A helical protein surface poses a particular chemical problem for a binder. Its backbone hydrogen bonds are largely satisfied already, so recognition depends on side chains, which must fit closely enough to displace water without leaving polar groups buried and unpaired. The target here was such a largely helical site, on the helicase C-terminal domain protein from Lactobacillus, and the binder was a nanobody.

Target sequence: MIKQIKQILDMKKPLLIFVPRIKELPAYEEYISSIFKASKIVSVYAGDKDRQAKVASFRKREIDILLTTTILERGVTFKHVQVIVIAADDPIYNTPSLVQIAGRVGRSADDRDGLVLFCYHKYTKSIREAMRQIRMMNR

Starting nanobody sequence: EVQLVESGGGLVQTGDSLRLSCAASGSISNILGMAWFRQAPGKQRELVARVFIPDITNYADFAKVRFTISRDTAKQTVYLQMSSLRPEDTAVYYCAVLIPSERYWGQGTQVTVSS

Structure prediction before any mutation:
Amino acid sequence: MIKQIKQILDMKKPLLIFVPRIKELPAYEEYISSIFKASKIVSVYAGDKDRQAKVASFRKREIDILLTTTILERGVTFKHVQVIVIAADDPIYNTPSLVQIAGRVGRSADDRDGLVLFCYHKYTKSIREAMRQIRMMNR
Amino acid sequence: EVQLVESGGGLVQTGDSLRLSCAASGSISNILGMAWFRQAPGKQRELVARVFIPDITNYADFAKVRFTISRDTAKQTVYLQMSSLRPEDTAVYYCAVLIPSERYWGQGTQVTVSS
């Protein structure tokens, strides 16, 4: 995970990190911020009153890494965005949700290699099925 | 369950060195890191040093020069090497395992520095 975060930041690409639970956002934000001290890192959740401002700042590249527990606004696209899912084996994630999250990766004619990374301890059936569906969608 | 056992505390004189050890046992998933905290009499518990996985260290200002945190991955053990000890370092020192939702704490080991 940390190696891939560094690679994305070195390429100056925006990074969207999915965290399974709101109560875990502060710990992950502190962890990642302590490693990548020069990067602008912000967390957002569905009930966040500052959500729209935070998402707008991320779209403007004023925020390097956006940590989120939820799929952001419908119809909002994030050009060149890279995606990481922390604890993709958490029961809160199922195959449809993992596929929907993976679909947030930004691809264009000049950037076909958008990263979607699932981090896990257990290779669940949901992860395996999601990866199979994502591979079929990318052919 | 996770159990944390601190050792290496004691009574020392100003200027002495001391090495604290903390062994973690049990099954631990989603570990972000391990840390040392301390609590002096009448004060709040404060961070001394922290090591995030894989090996990113952070120190409180008072610890940056005199203390070194290290980890033995094979033994799930964290160490705090303390040098040039001062009476102000007198406290109970606690080991912690850091996971996203909570922290696991040891019972603490007393360090007493006489002038």

All structures and effects were computed, by comparing predicted interfaces, and none was measured. Residues were numbered sequentially along each chain, not by an antibody scheme, and CDR1 to CDR3 denote the nanobody's binding loops. Each variant was made from the running best and compared with it. The starting design, which had no reliable placement on the target, was the first to hold that role.

## Variant 1: L32V and S101D

L32V shortened a hydrophobic side chain in CDR1, and S101D added a negative charge to CDR3. Neither original residue had contacts that could be trusted. The pair ranked worse and was discarded. The placement remained uncertain, so the decline could not be traced to an interaction or to either edit alone.

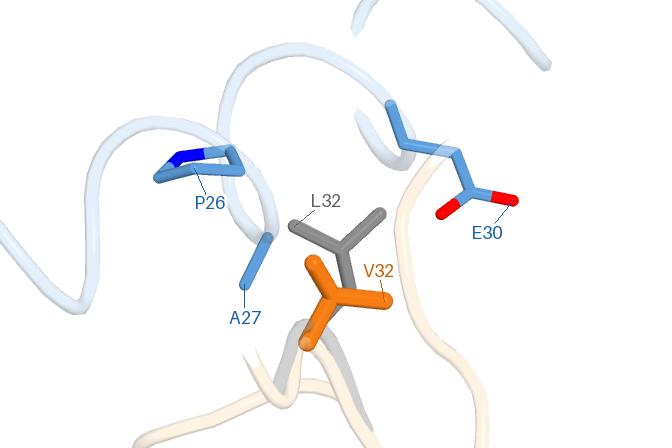
L32V, with the old binder overlaid on the new pose, showing the old side chain in gray, the new one in orange and target residues P26, A27 and E30 in blue. Dashes in these pictures mark polar contacts in a single prediction; the description keeps to bonds found in a majority of the models.

## Variant 2: S101Y

The same small CDR3 serine, still without a known partner, became a bulky tyrosine. This was predicted to diminish binding. The nanobody again found no definite position, and no contact explained the result.

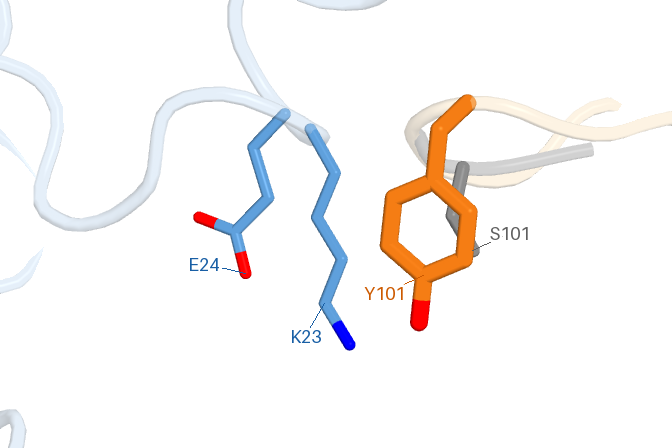
S101Y near target residues K23 and E24, with the old binder overlaid on the new pose.

## Variant 3: I53H

In CDR2, I53H exchanged an isoleucine with no established contacts for a polar ring. Affinity was expected to fall, and the starting design remained the running best. With both complexes uncertain, the comparison said little about what this position needed.

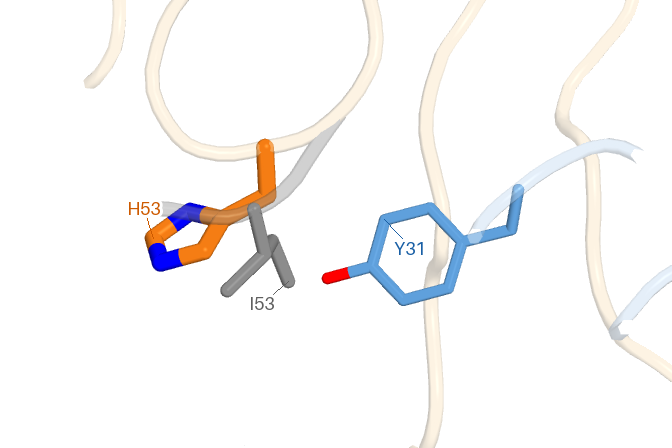
I53H beside target residue Y31.

## Variant 4: I99T

I99T kept the branched shape of a CDR3 isoleucine, whose contacts were likewise unknown, but made it smaller and more polar. The variant ranked far better and became the running best.

A well-defined complex now emerged, although T99 itself only grazed the target's A27. The nanobody's L32 lay against target residues A27, Y28 and Y31, its L98 against E30, and its P100 against E24 and Y28. So marginal a contact at T99 could hardly explain the gain. Threonine may instead have favored a loop shape that presented its neighbors well.

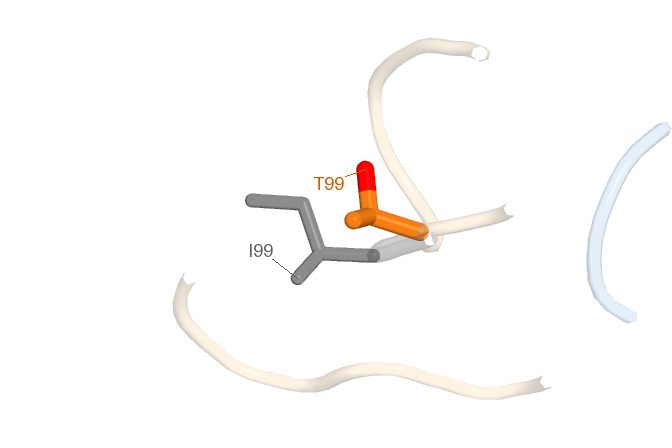
I99T, with no target residue near enough to be drawn.

## Variant 5: L32T

L32T put threonine in place of the CDR1 leucine that rested on the target's A27, Y28 and Y31. A large loss of binding was predicted, and the edit was dropped. The complex lost its definition, probably because a short, partly polar side chain could not cover the methyl group and aromatic rings that leucine had reached.

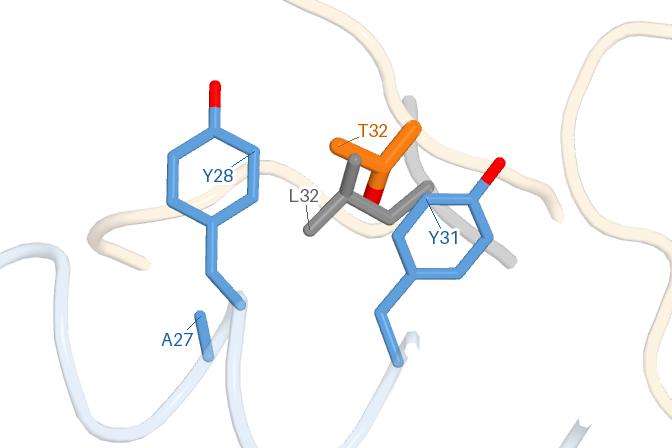
L32T with target residues A27, Y28 and Y31.

## Variant 6: P100V

The CDR3 proline lying against the target's E24 and Y28 was changed to valine. This variant ranked far worse, and its placement was unreliable. Valine is similar in size and also nonpolar, which suggested that proline's ring mattered, either by restraining the backbone or by fitting against the tyrosine.

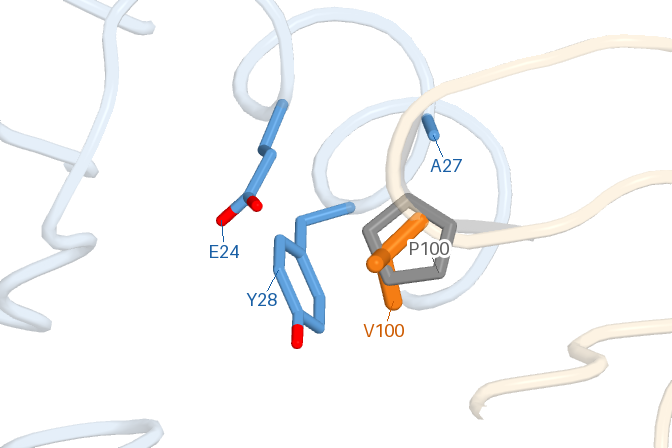
P100V with target residues E24, A27 and Y28.

## Variant 7: L32M and L98G

L32M gave a flexible, unbranched side chain to the position contacting the target's A27, Y28 and Y31, while L98G removed the CDR3 side chain that met the target's E30. Together they were expected to reduce affinity greatly, and neither was kept. No dependable complex remained. Lost packing or a looser CDR3 could have been responsible, but the two edits could not be separated.

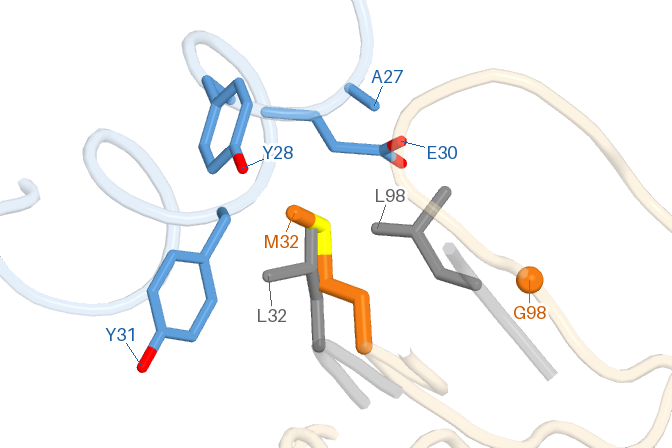
L32M and L98G with target residues A27, Y28, E30 and Y31.

## Variant 8: G33I and P54E

G33I added a hydrophobic side chain in CDR1, and P54E replaced a rigid CDR2 proline with glutamate. Neither old residue had touched the target consistently. The combination was predicted to boost binding, and both edits joined I99T in the running best.

The new I33 leaned on the target's Y31, while E54 contacted the target's I2 and Y31 and hydrogen-bonded to the latter. The nanobody's I53 also came to rest against Y31, though it lost a backbone hydrogen bond to that residue. Fuller enclosure of the tyrosine was a plausible source of the gain, but this comparison could credit neither edit individually.

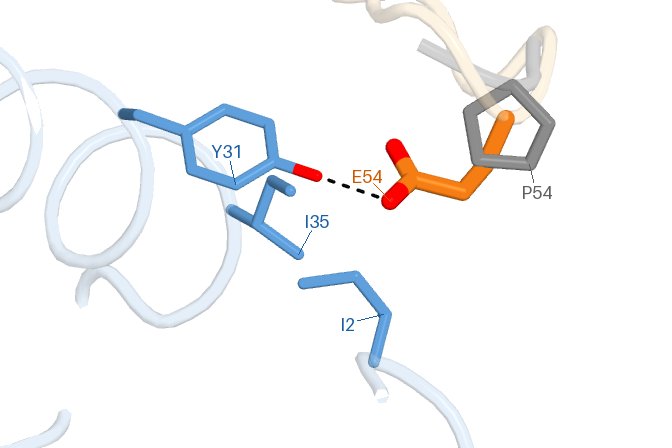
P54E with target residues I2, Y31 and I35.

## Variant 9: L32K

L32K introduced lysine where leucine met the target's A27, Y28 and Y31. Predicted binding diminished sharply, so leucine stayed. The nanobody no longer had a convincing position, perhaps because lysine fitted the patch poorly and brought a charge that was costly to shield from water.

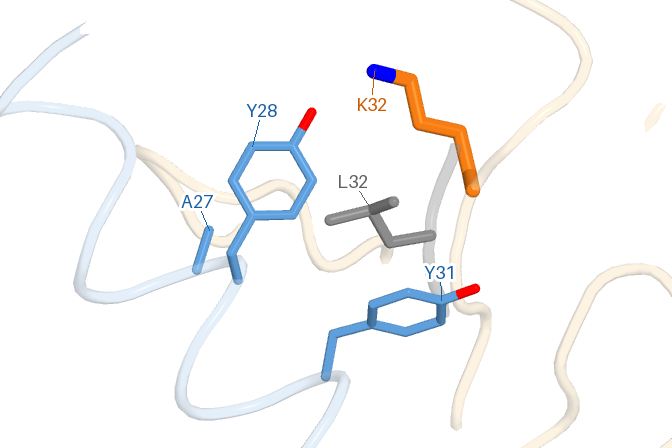
L32K with target residues A27, Y28 and Y31, the variant overlaid on the earlier design's pose.

## Variant 10: P100Y

P100Y placed a large aromatic side chain at the proline's contact with the target's E24 and Y28. It ranked far below the running best and left the complex poorly defined. Since valine had fared similarly, bulk alone was an unlikely explanation; both edits removed proline's compact ring and backbone constraint.

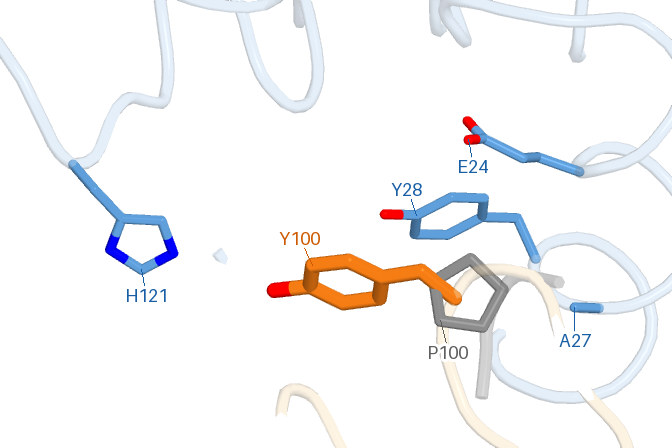
P100Y with target residues E24, A27, Y28 and H121.

## Variant 11: I53D

The CDR2 isoleucine resting against the target's Y31 became aspartate. This edit was expected to enhance affinity and was carried forward. D53 stayed in contact with Y31 and added a hydrogen bond to it. Tyrosine offers both a ring and a hydroxyl donor, so a short acceptor plausibly suited it better than pure hydrocarbon. Histidine, though also polar, differed in shape and had been tried before the complex was defined.

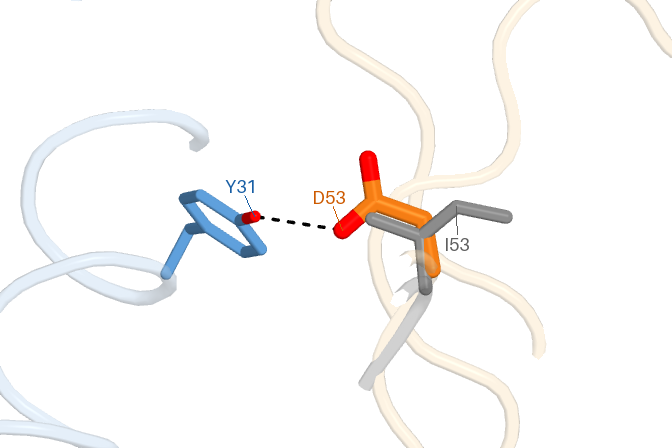
I53D beside target residue Y31.

## Variant 12: L32A

L32A cut the leucine spanning the target's A27, Y28 and Y31 back to a methyl group. The variant ranked far worse, with no trustworthy placement. Because alanine introduced no polarity, the result suggested that this position needed leucine's size and shape as well as its hydrophobicity.

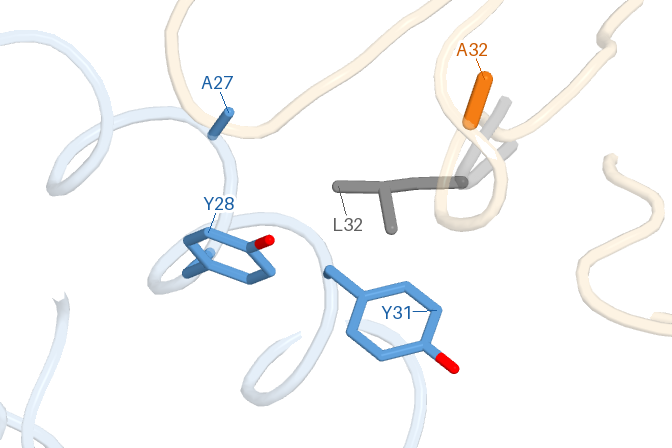
L32A with target residues A27, Y28 and Y31, the variant overlaid on the earlier design's pose.

## Variant 13: R50L

In CDR2, R50 formed a hydrogen bond to the target's S34, and R50L replaced it with a shorter, nonpolar residue. The edit was predicted to diminish binding greatly and was not retained. The nanobody adopted a different pose, with L50 against the target's A27 and E30. These contacts apparently did not compensate for losing the hydrogen bond and the earlier arrangement.

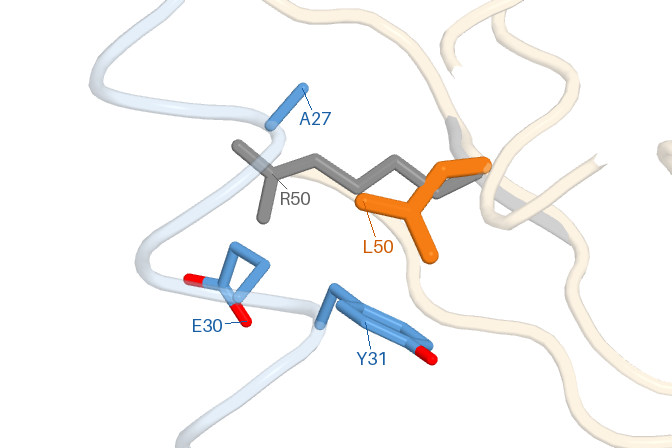
R50L with target residues A27, E30 and Y31, the old binder overlaid on the new pose.

## Variant 14: R50H

R50H offered a polar ring in place of the arginine bonded to the target's S34. Expected affinity fell steeply, and the model could not settle on a placement. Histidine can form hydrogen bonds but is shorter and mostly neutral. Taken with the leucine result, this pointed to a need for arginine's reach, its charge, or both.

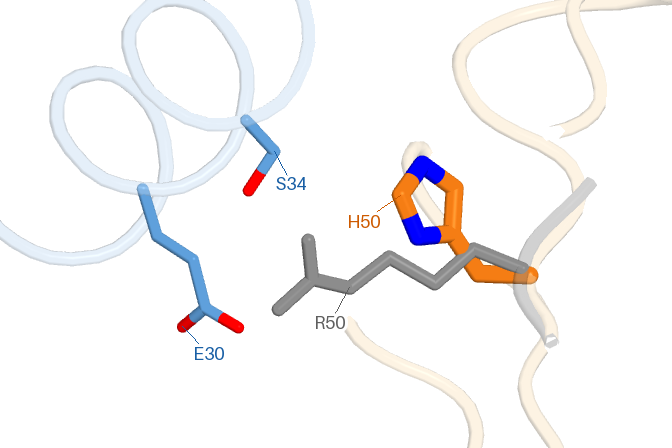
R50H with target residues E30 and S34, the variant overlaid on the earlier design's pose.

## Variant 15: D53Y and L98T

D53Y enlarged the aspartate that touched and hydrogen-bonded to the target's Y31. L98T shortened the leucine that by then contacted the target's A27 and E30. The pair ranked far worse and was set aside.

Y53 only brushed Y31, and T98 made little contact with A27. The nanobody's I33 now reached the target's E30, and its R50 formed a salt bridge with that glutamate. These additions seemingly could not offset two weakened contacts, although each edit's share remained unknown.

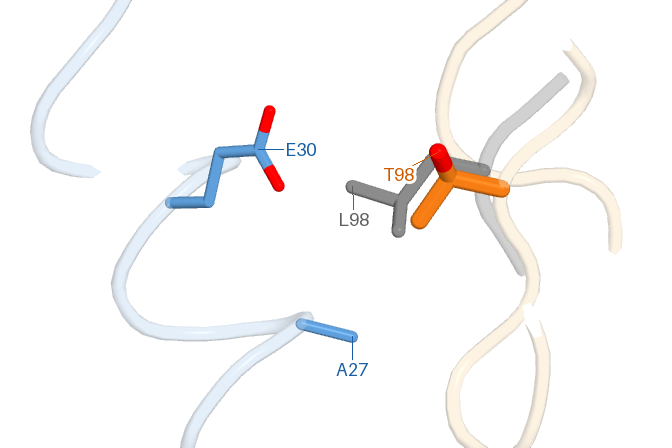
L98T with target residues A27 and E30.

## Variant 16: L32K

Lysine was tried again in place of the leucine contacting the target's A27, Y28 and Y31, now with D53 present. Once more, a large reduction in affinity was expected, and the placement became uncertain. The altered CDR2 evidently did not make this patch tolerant of lysine.

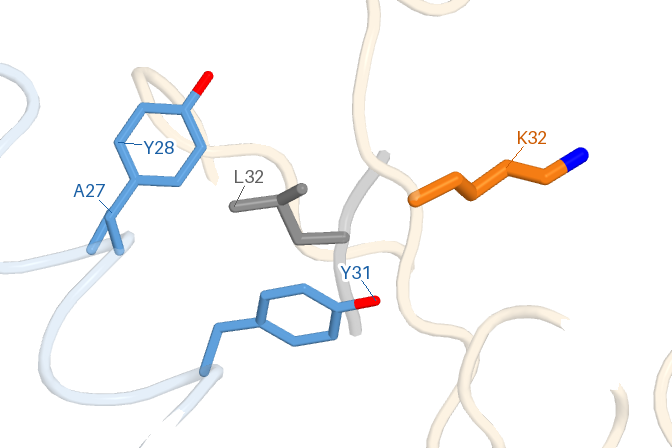
L32K with target residues A27, Y28 and Y31.

## Variant 17: I33G

I33G restored the original glycine, removing the CDR1 side chain that leaned on the target's Y31. This reversion was predicted to diminish binding, and isoleucine was retained.

G33 made no lasting contact. The nanobody's D53 also lost its packing against Y31, and its E54 lost contact with the target's I2, although R50 gained a salt bridge to the target's E30. The comparison isolated a contribution from I33, which probably both covered the tyrosine and helped seat CDR2. The separate value of E54 remained untested.

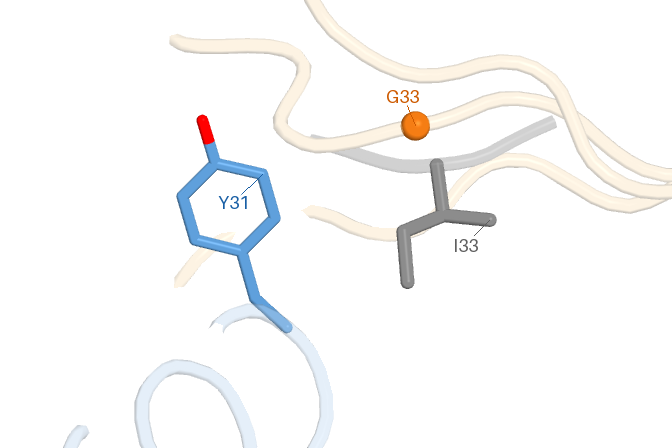
I33G beside target residue Y31.

The overall best was variant 11, carrying G33I, I53D, P54E and I99T. It ranked far better than the starting design, and its interface was predicted with confidence.

Final nanobody sequence: EVQLVESGGGLVQTGDSLRLSCAASGSISNILIMAWFRQAPGKQRELVARVFDEDITNYADFAKVRFTISRDTAKQTVYLQMSSLRPEDTAVYYCAVLTPSERYWGQGTQVTVSS

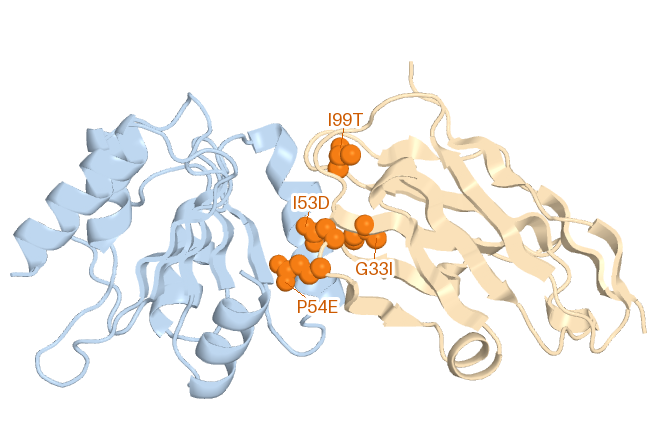
The whole final complex, with the target in pale blue, the nanobody in pale orange and the side chains that differ from the start as orange spheres.

Overall, the predictions favored close nonpolar packing over the target's A27, Y28 and Y31, supported by a few polar contacts. On the nanobody, this meant leucine at position 32, where every variant with a smaller, more flexible or charged residue ranked lower. The target's Y31 was best served by adding a hydrophobic side chain at position 33 and a short hydrogen-bond acceptor at 53. Position 50 called for arginine, which reached the target's S34. In CDR3, the predictions favored proline at 100 against the target's E24 and Y28, and threonine over isoleucine at 99 despite its minimal contact.

Other nanobody contacts had less direct support. L98, against the target's A27 and E30, and E54, against its I2, were edited only in pairs. F52 lay on the target's Y31, S34 and I35, I56 rested on I35, and R103 formed a salt bridge with E30, but none of these three was varied.

The predictions argued against replacing the nanobody's L32, R50 or P100 with any residue tried, and against stripping the side chain from position 33. They also gave no reason to trade packing around the target's Y31 for a salt bridge between the nanobody's R50 and the target's E30, since both variants that gained this bridge ranked worse.